# Nanobody design against UPF0235 protein A3I75_03880

The target was the bacterial UPF0235 protein A3I75_03880: MARYRIKVVPRSSKNQVIRLDSGVLKVKLMAPPVEGRANRALLQVLADHFGVKKSSIRLVAGETSSHKWVEIL

The starting nanobody, numbered sequentially along its chain: QVQLQESGGGLVQAGGSLRLSCAASGNISPDDPRGWYRQAPGKEREFVAAIFSDDRTFYADSVKGRFTISRDNAKNTVYLQMNSLKPEDTAVYYCASDWDDYWGQGTQVTVSS

The predicted pose of the binder on its target:
């Protein structure tokens, strides 16, 4: 199981995953900051980035925050 | 402007305990997570523990069961209780806010064998 600290940047020009020196993943999302849409987009962008099924990704904490804890099974 | 200040580091024998404190001042959002990181000589800074505004906590595997992060909202302070310390826990410990946006100056923890 891998664990990631996520910092989400919504309303970006493209979807993008950037690994920061700290180990944080800065995830730029085209989706607006509407909770359900941003979180769904996040899971899809991470699934594509890591080459895993979206069902393998859990948003464990920070559902309503731009700072999230995510686990990949 | 956010300022984070660590305290509580020091020298301790293996098997001992220390409690680190991280006081925050300035415009820290109560909704953002607080955390602890550490850096041993010649190694990269690594994640130790985090606490969210709803008190959910997360730990690196190497410290799980031995370290406990907690906070006191009235004092705007986050703590790291370190038990069963090992020589490999020797490092400078940094507190941070908003993952890696704000950092303290660090406090040295040295665990002698």
């Amino acid at each position: 199981m891998a664990r990631y600290r996520i910092k989400v940047v919504p309303r970006s020009s493209k979807n993008q995953v950037i690994r920061l020196d700290s180990g944080v993943l800065k995830v730029k999302l085209m989706a607006p900051p509407v909770e359900g849409r941003a979180n769904r987009a996040l899971l899809q962008v991470l699934a594509d980035h890591f080459g895993v099924k979206k069902s393998s990704i859990r948003l464990v904490a920070g559902e309503t925050s731009s700072h999230k804890w995510v686990e990949i099974l | 402007q956010v300022q984070l200040q660590e305290s509580g580091g020091g020298l301790v024998q293996a098997g001992g305990s220390l409690r680190l404190s991280c006081a925050a001042s300035g415009n820290i959002s109560p909704d953002d997570p607080r955390g602890w990181y550490r850096q041993a000589p010649g190694k990269e800074r690594e994640f130790v523990a985090a606490i969210f505004s709803d008190d959910r906590t997360f730990y690196a595997d190497s410290v799980k069961g031995r370290f406990t992060i907690s906070r006191d909202n009235a004092k705007n302070t986050v703590y790291l209780q370190m038990n069963s310390l090992k020589p490999e826990d020797t490092a400078v410990y940094y507190c941070a806010s908003d993952w890696d946006d704000y950092w303290g100056q660090g406090t040295q923890v040295t665990v002698s064998s």

All structures here were modelled, and all binding effects were predicted from those models rather than measured.

## The CDR1 and CDR2 contacts

The first design put threonine in place of the nanobody's Pro33 and leucine in place of Phe52, and scored far below the start. Pro33 had rested against the target's His67, and Phe52 against its Ala61, Gly62, Lys68 and Trp69. The mutant could not be placed reliably, and either change could have been responsible.

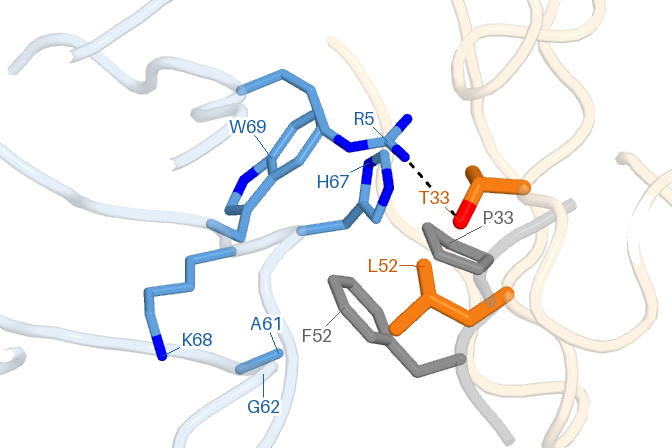
Thr33 and Leu52 near target Ala61, Gly62, His67 and Trp69, with old side chains gray, new ones orange and target residues blue. Here and below, any dashes link polar atoms that lie close in one sampled model; the text follows the consensus of the predictions, so the two can differ.

Serine in place of Pro30, lysine in place of Arg56 and valine in place of Phe58 were together predicted to be beneficial. Lys56 traded a hydrogen bond to the target's Val60 backbone for packing against Ala61. Val58 kept only the contact with target Trp69. Ser30 made no lasting contact, but neighboring Asp31 gained a backbone hydrogen bond to target Ser65. No mutation could be credited alone, and this design became the template.

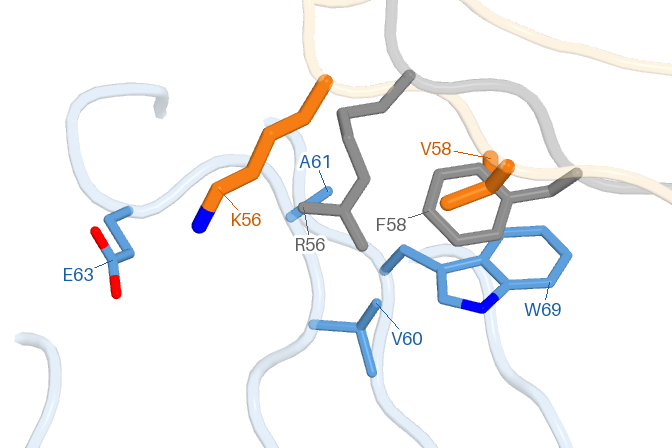
Lys56 and Val58 beside target Val60, Ala61 and Trp69.

## CDR3 and the surrounding loops

With isoleucine in place of Val58 and leucine in place of Trp99, the predicted effect was strongly negative. Trp99 had lain against the target's Arg5, Lys7, Val24, His67 and Lys68 and hydrogen-bonded to its Ile6 backbone. Leucine lacks both the broad ring and its NH, which may explain why no credible complex emerged, although Ile58 could have contributed.

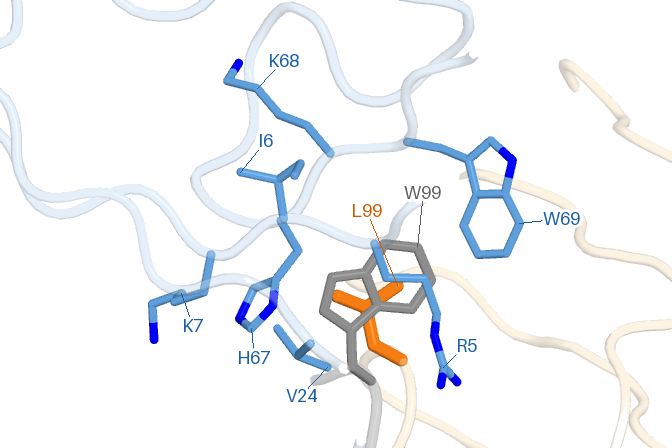
Leu99 among target Arg5, Ile6, Lys7, Val24, His67 and Lys68.

Glutamate in place of Asp32, glycine in place of Phe52 and phenylalanine in place of Tyr59 were heavily disfavored by the calculation. Asp32 had hydrogen-bonded to target His67, while Tyr59 only grazed target Trp69. The binding mode became uncertain. Removing the Phe52 ring was a plausible cause, though it was not tested alone.

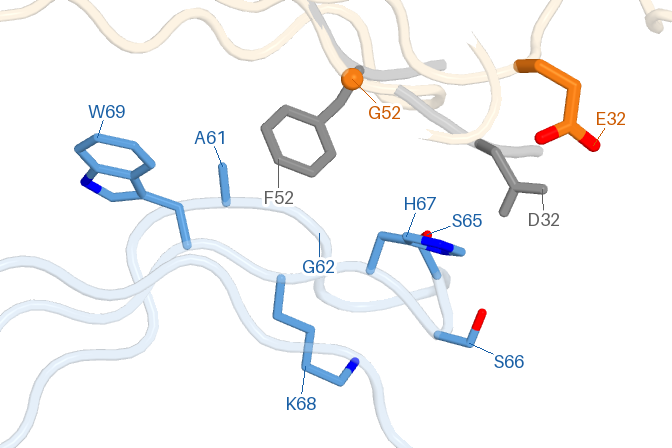
Glu32 and Gly52 overlaid on the template's pose, near target Ala61, Gly62, His67 and Lys68.

Serine in place of Asp100 was predicted to weaken binding sharply. The aspartate had formed a salt bridge with the target's Arg5 and a hydrogen bond with its Ser22. Serine is shorter and uncharged, and without a dependable pose for the mutant, the best guess was that this basic patch needed the carboxylate.

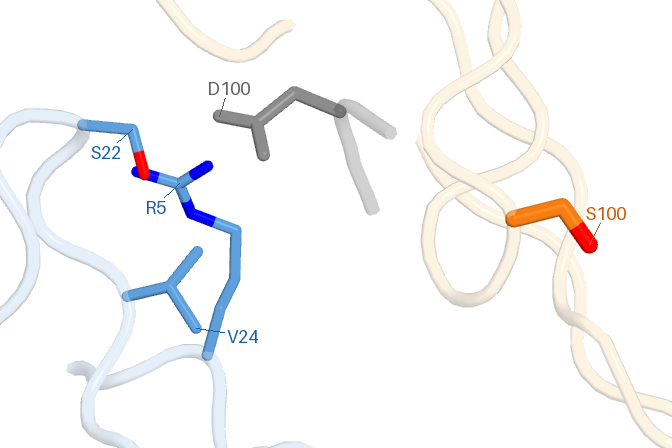
Ser100 overlaid on the template's pose, with target Arg5, Ser22 and Val24.

Glutamate in place of Trp99 scored far below the template and left no convincing bound arrangement. An acid might seem suited to the target's Arg5, Lys7 and Lys68, but these also have long aliphatic stems. As with leucine, the loss of a flat ring to cover them probably mattered.

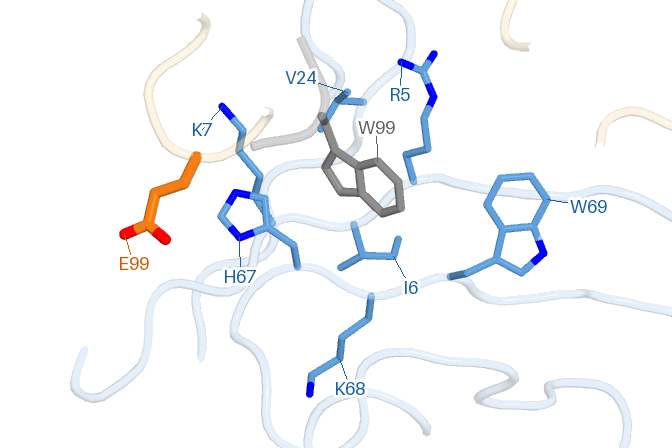
Glu99 overlaid on the template's pose, among target Arg5, Lys7, Val24 and Lys68.

Histidine in place of Tyr59 was predicted to be neutral. Both rings only brushed target Trp69, so little was at stake.

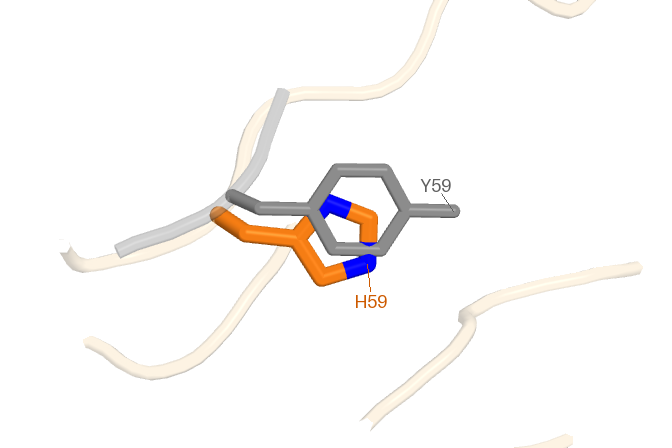
His59, with no target residue close enough to draw.

## Around the target's His67

The calculation favored asparagine in place of Asp98. Both residues leaned against target His67, so the contacts did not explain the gain. An amide of similar shape may be easier to bury than a charge. Asn98 joined the template.

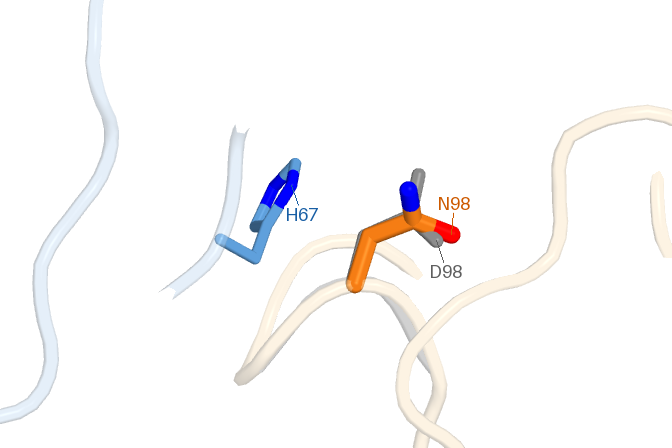
Asn98 beside target His67.

Methionine in place of Asp32, together with histidine in place of Pro33, was predicted to be highly deleterious. Met32 lost the hydrogen bond that aspartate made to target Ser65 in this template. His33 still met target His67, but framework Phe47 lost contact with target Arg5. The bulkier pair may have shifted how the nanobody sat.

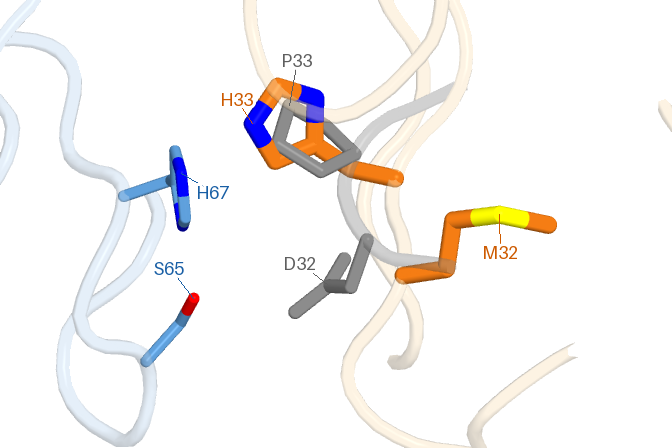
Met32 and His33 near target Ser65 and His67.

## The CDR2 edge and the flanking acids

Glycine in place of Asp55 scored about level with the template and was not kept. Neither residue engaged the target consistently.

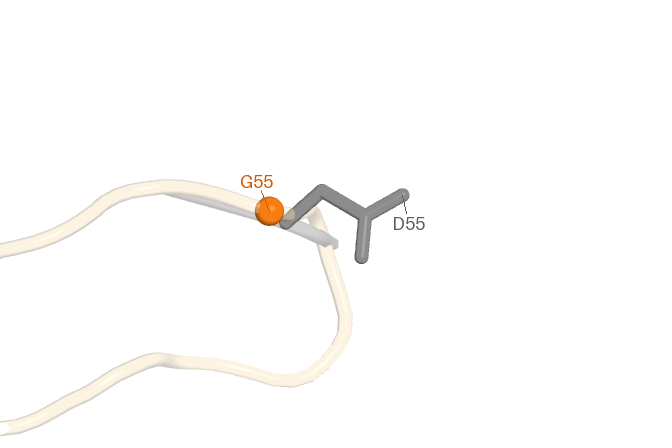
Gly55, with no target residue in drawing range.

Isoleucine in place of Val58 and tryptophan in place of Asp101 had a large negative predicted effect. Ile58 reached target Ala61 as well as Trp69, and the nanobody's Asn98 gained a hydrogen bond to target His67. Trp101, however, gave up the salt bridge to target Lys7 and found no stable replacement. That loss was a likely cause, but Ile58 had now appeared in two disfavored designs and could not be cleared.

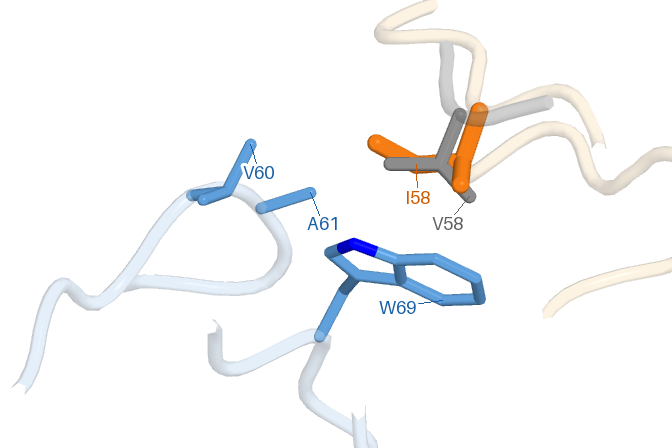
Ile58 beside target Val60, Ala61 and Trp69.

Glutamates in place of Asp32 and Asp101 were predicted to leave binding about the same. Glu32 extended its hydrogen bonding from target Ser65 to Ser66 and His67. Glu101 kept the salt bridge to target Lys7 and also bonded to His67. The extra contacts brought no clear gain, perhaps because longer side chains cost more to immobilize, and the template stood.

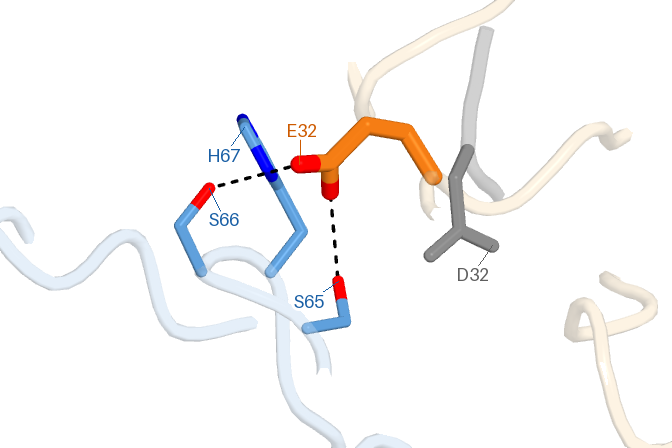
Glu32 near target Ser65, Ser66 and His67.

## The loops facing Ala61 and His67 of the target

Histidine in place of Asp32, tyrosine in place of Phe52 and asparagine in place of Asp100 scored far below the template. No trustworthy pose remained to show what became of the old contacts: Asp32 with target Ser65, Phe52 with target Ala61, Gly62 and Lys68, and Asp100 with target Ser22. Losing the charge at 100 fitted the earlier serine result, but the other mutations might also have mattered.

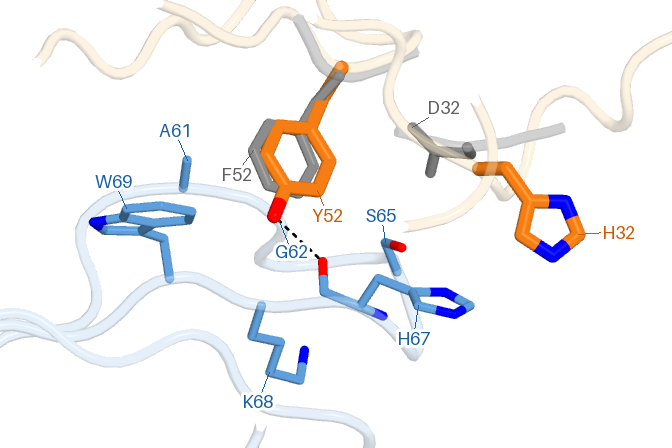
His32 and Tyr52 near target Ala61, Gly62, Ser65 and His67.

Alanine in place of Ser30, arginine in place of Lys56 and phenylalanine in place of Val58 were strongly disfavored by the calculation. Arg56 recovered its hydrogen bond to the target's Val60 backbone, Phe58 again covered target Val60, Ala61 and Trp69, and Ala30 stayed out of contact. The richer contacts did not account for the result, but it agreed with the second design in favoring the Ser30, Lys56 and Val58 combination.

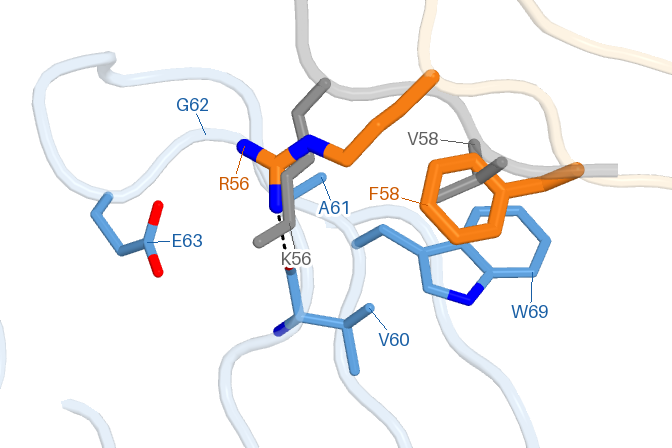
Arg56 and Phe58 beside target Val60, Ala61 and Trp69.

Valine in place of Pro33 and glycine in place of Asp55 were predicted to strengthen binding, and both entered the template. Val33 retained the contact with target His67, Gly55 stayed clear of the target, and the nanobody's Asp100 settled against target Ser22. Since Gly55 alone had been neutral, valine was the likelier contributor, possibly by offering a compact nonpolar surface with a freer backbone.

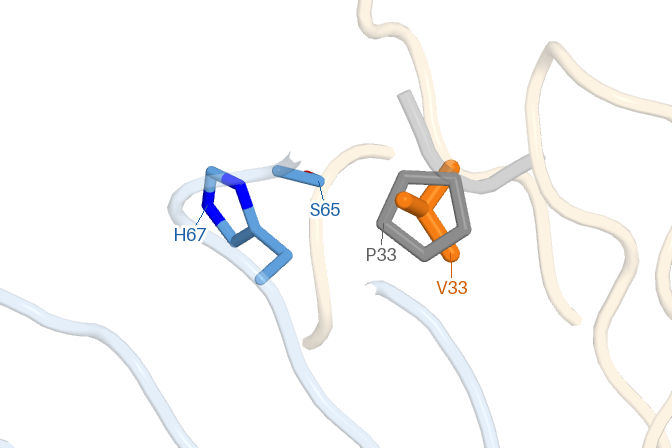
Val33 near target Ser65 and His67.

## The acids of CDR3 and CDR1

Glutamate in place of Asp101 had no appreciable predicted effect and was not adopted. It preserved the salt bridge and lay against target Lys7, while the nanobody's Trp99 lost contact with that lysine. Either acid seemed adequate.

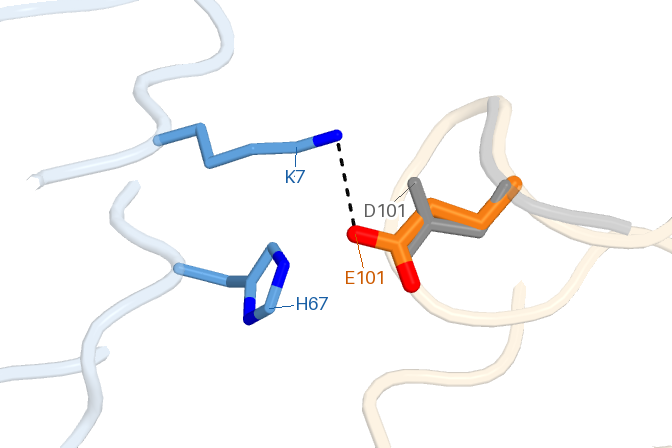
Glu101 with target Lys7 and His67.

Glutamate in place of Asp32 was predicted to be neutral, leaving the template unchanged. In this background neither acid held a persistent target contact, and a new contact between Phe52 and target Trp69 brought no evident benefit.

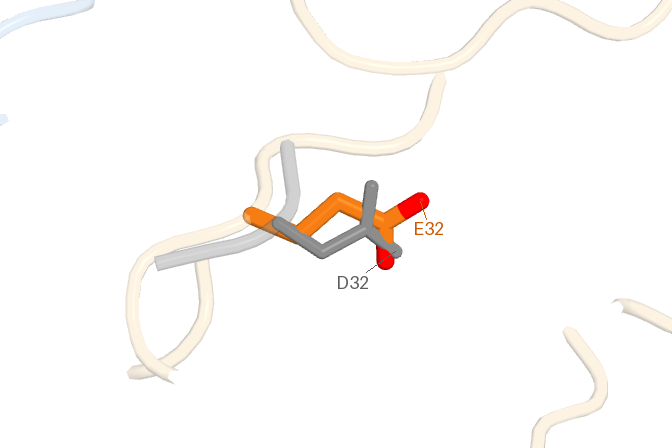
Glu32, with no target residue near enough to show.

## The whole interface

The best design carried Ser30, Val33, Gly55, Lys56, Val58 and Asn98. It scored far above the start, with a confidently modelled interface.

Its sequence was: QVQLQESGGGLVQAGGSLRLSCAASGNISSDDVRGWYRQAPGKEREFVAAIFSDGKTVYADSVKGRFTISRDNAKNTVYLQMNSLKPEDTAVYYCASNWDDYWGQGTQVTVSS

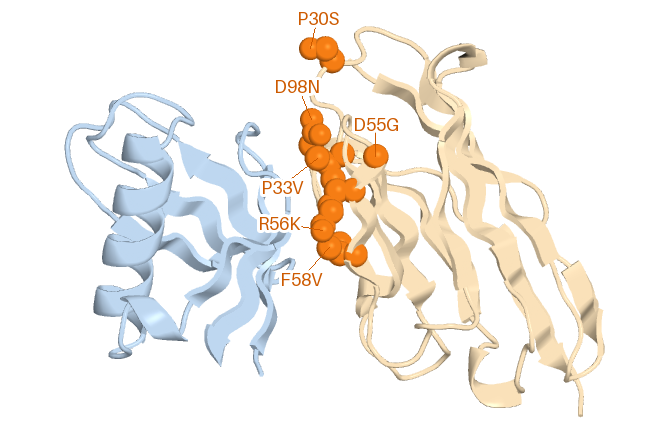
The final complex, with the target pale blue, the nanobody pale orange and side chains that differ from the start as orange spheres.

The predictions favored an aromatic anchor with acids beside it in CDR3. Trp99 covered the target's surface around Arg5, Val24 and His67 and bonded to its Ile6 backbone. Asp100 and Asp101 paired with target Lys7 in the final model, and glutamate also served at 101. Next to target His67, the preferred residues were compact and uncharged: Val33 and Asn98.

In CDR2, the calculation favored Phe52 over the target's Ala61, Gly62 and Lys68, with Lys56 against its Val60 and Ala61 and Val58 against its Trp69, although these were never varied singly. Framework Tyr37 and Phe47 contacted target Arg5, and Asp61 paired with target Arg3, but none was mutated.

The predictions argued against replacing Trp99 or removing the charge at 100. Less certainly, they disfavored changing Phe52, losing the acid at 101 or enlarging Val58. Extra contacts alone were a poor guide to predicted binding.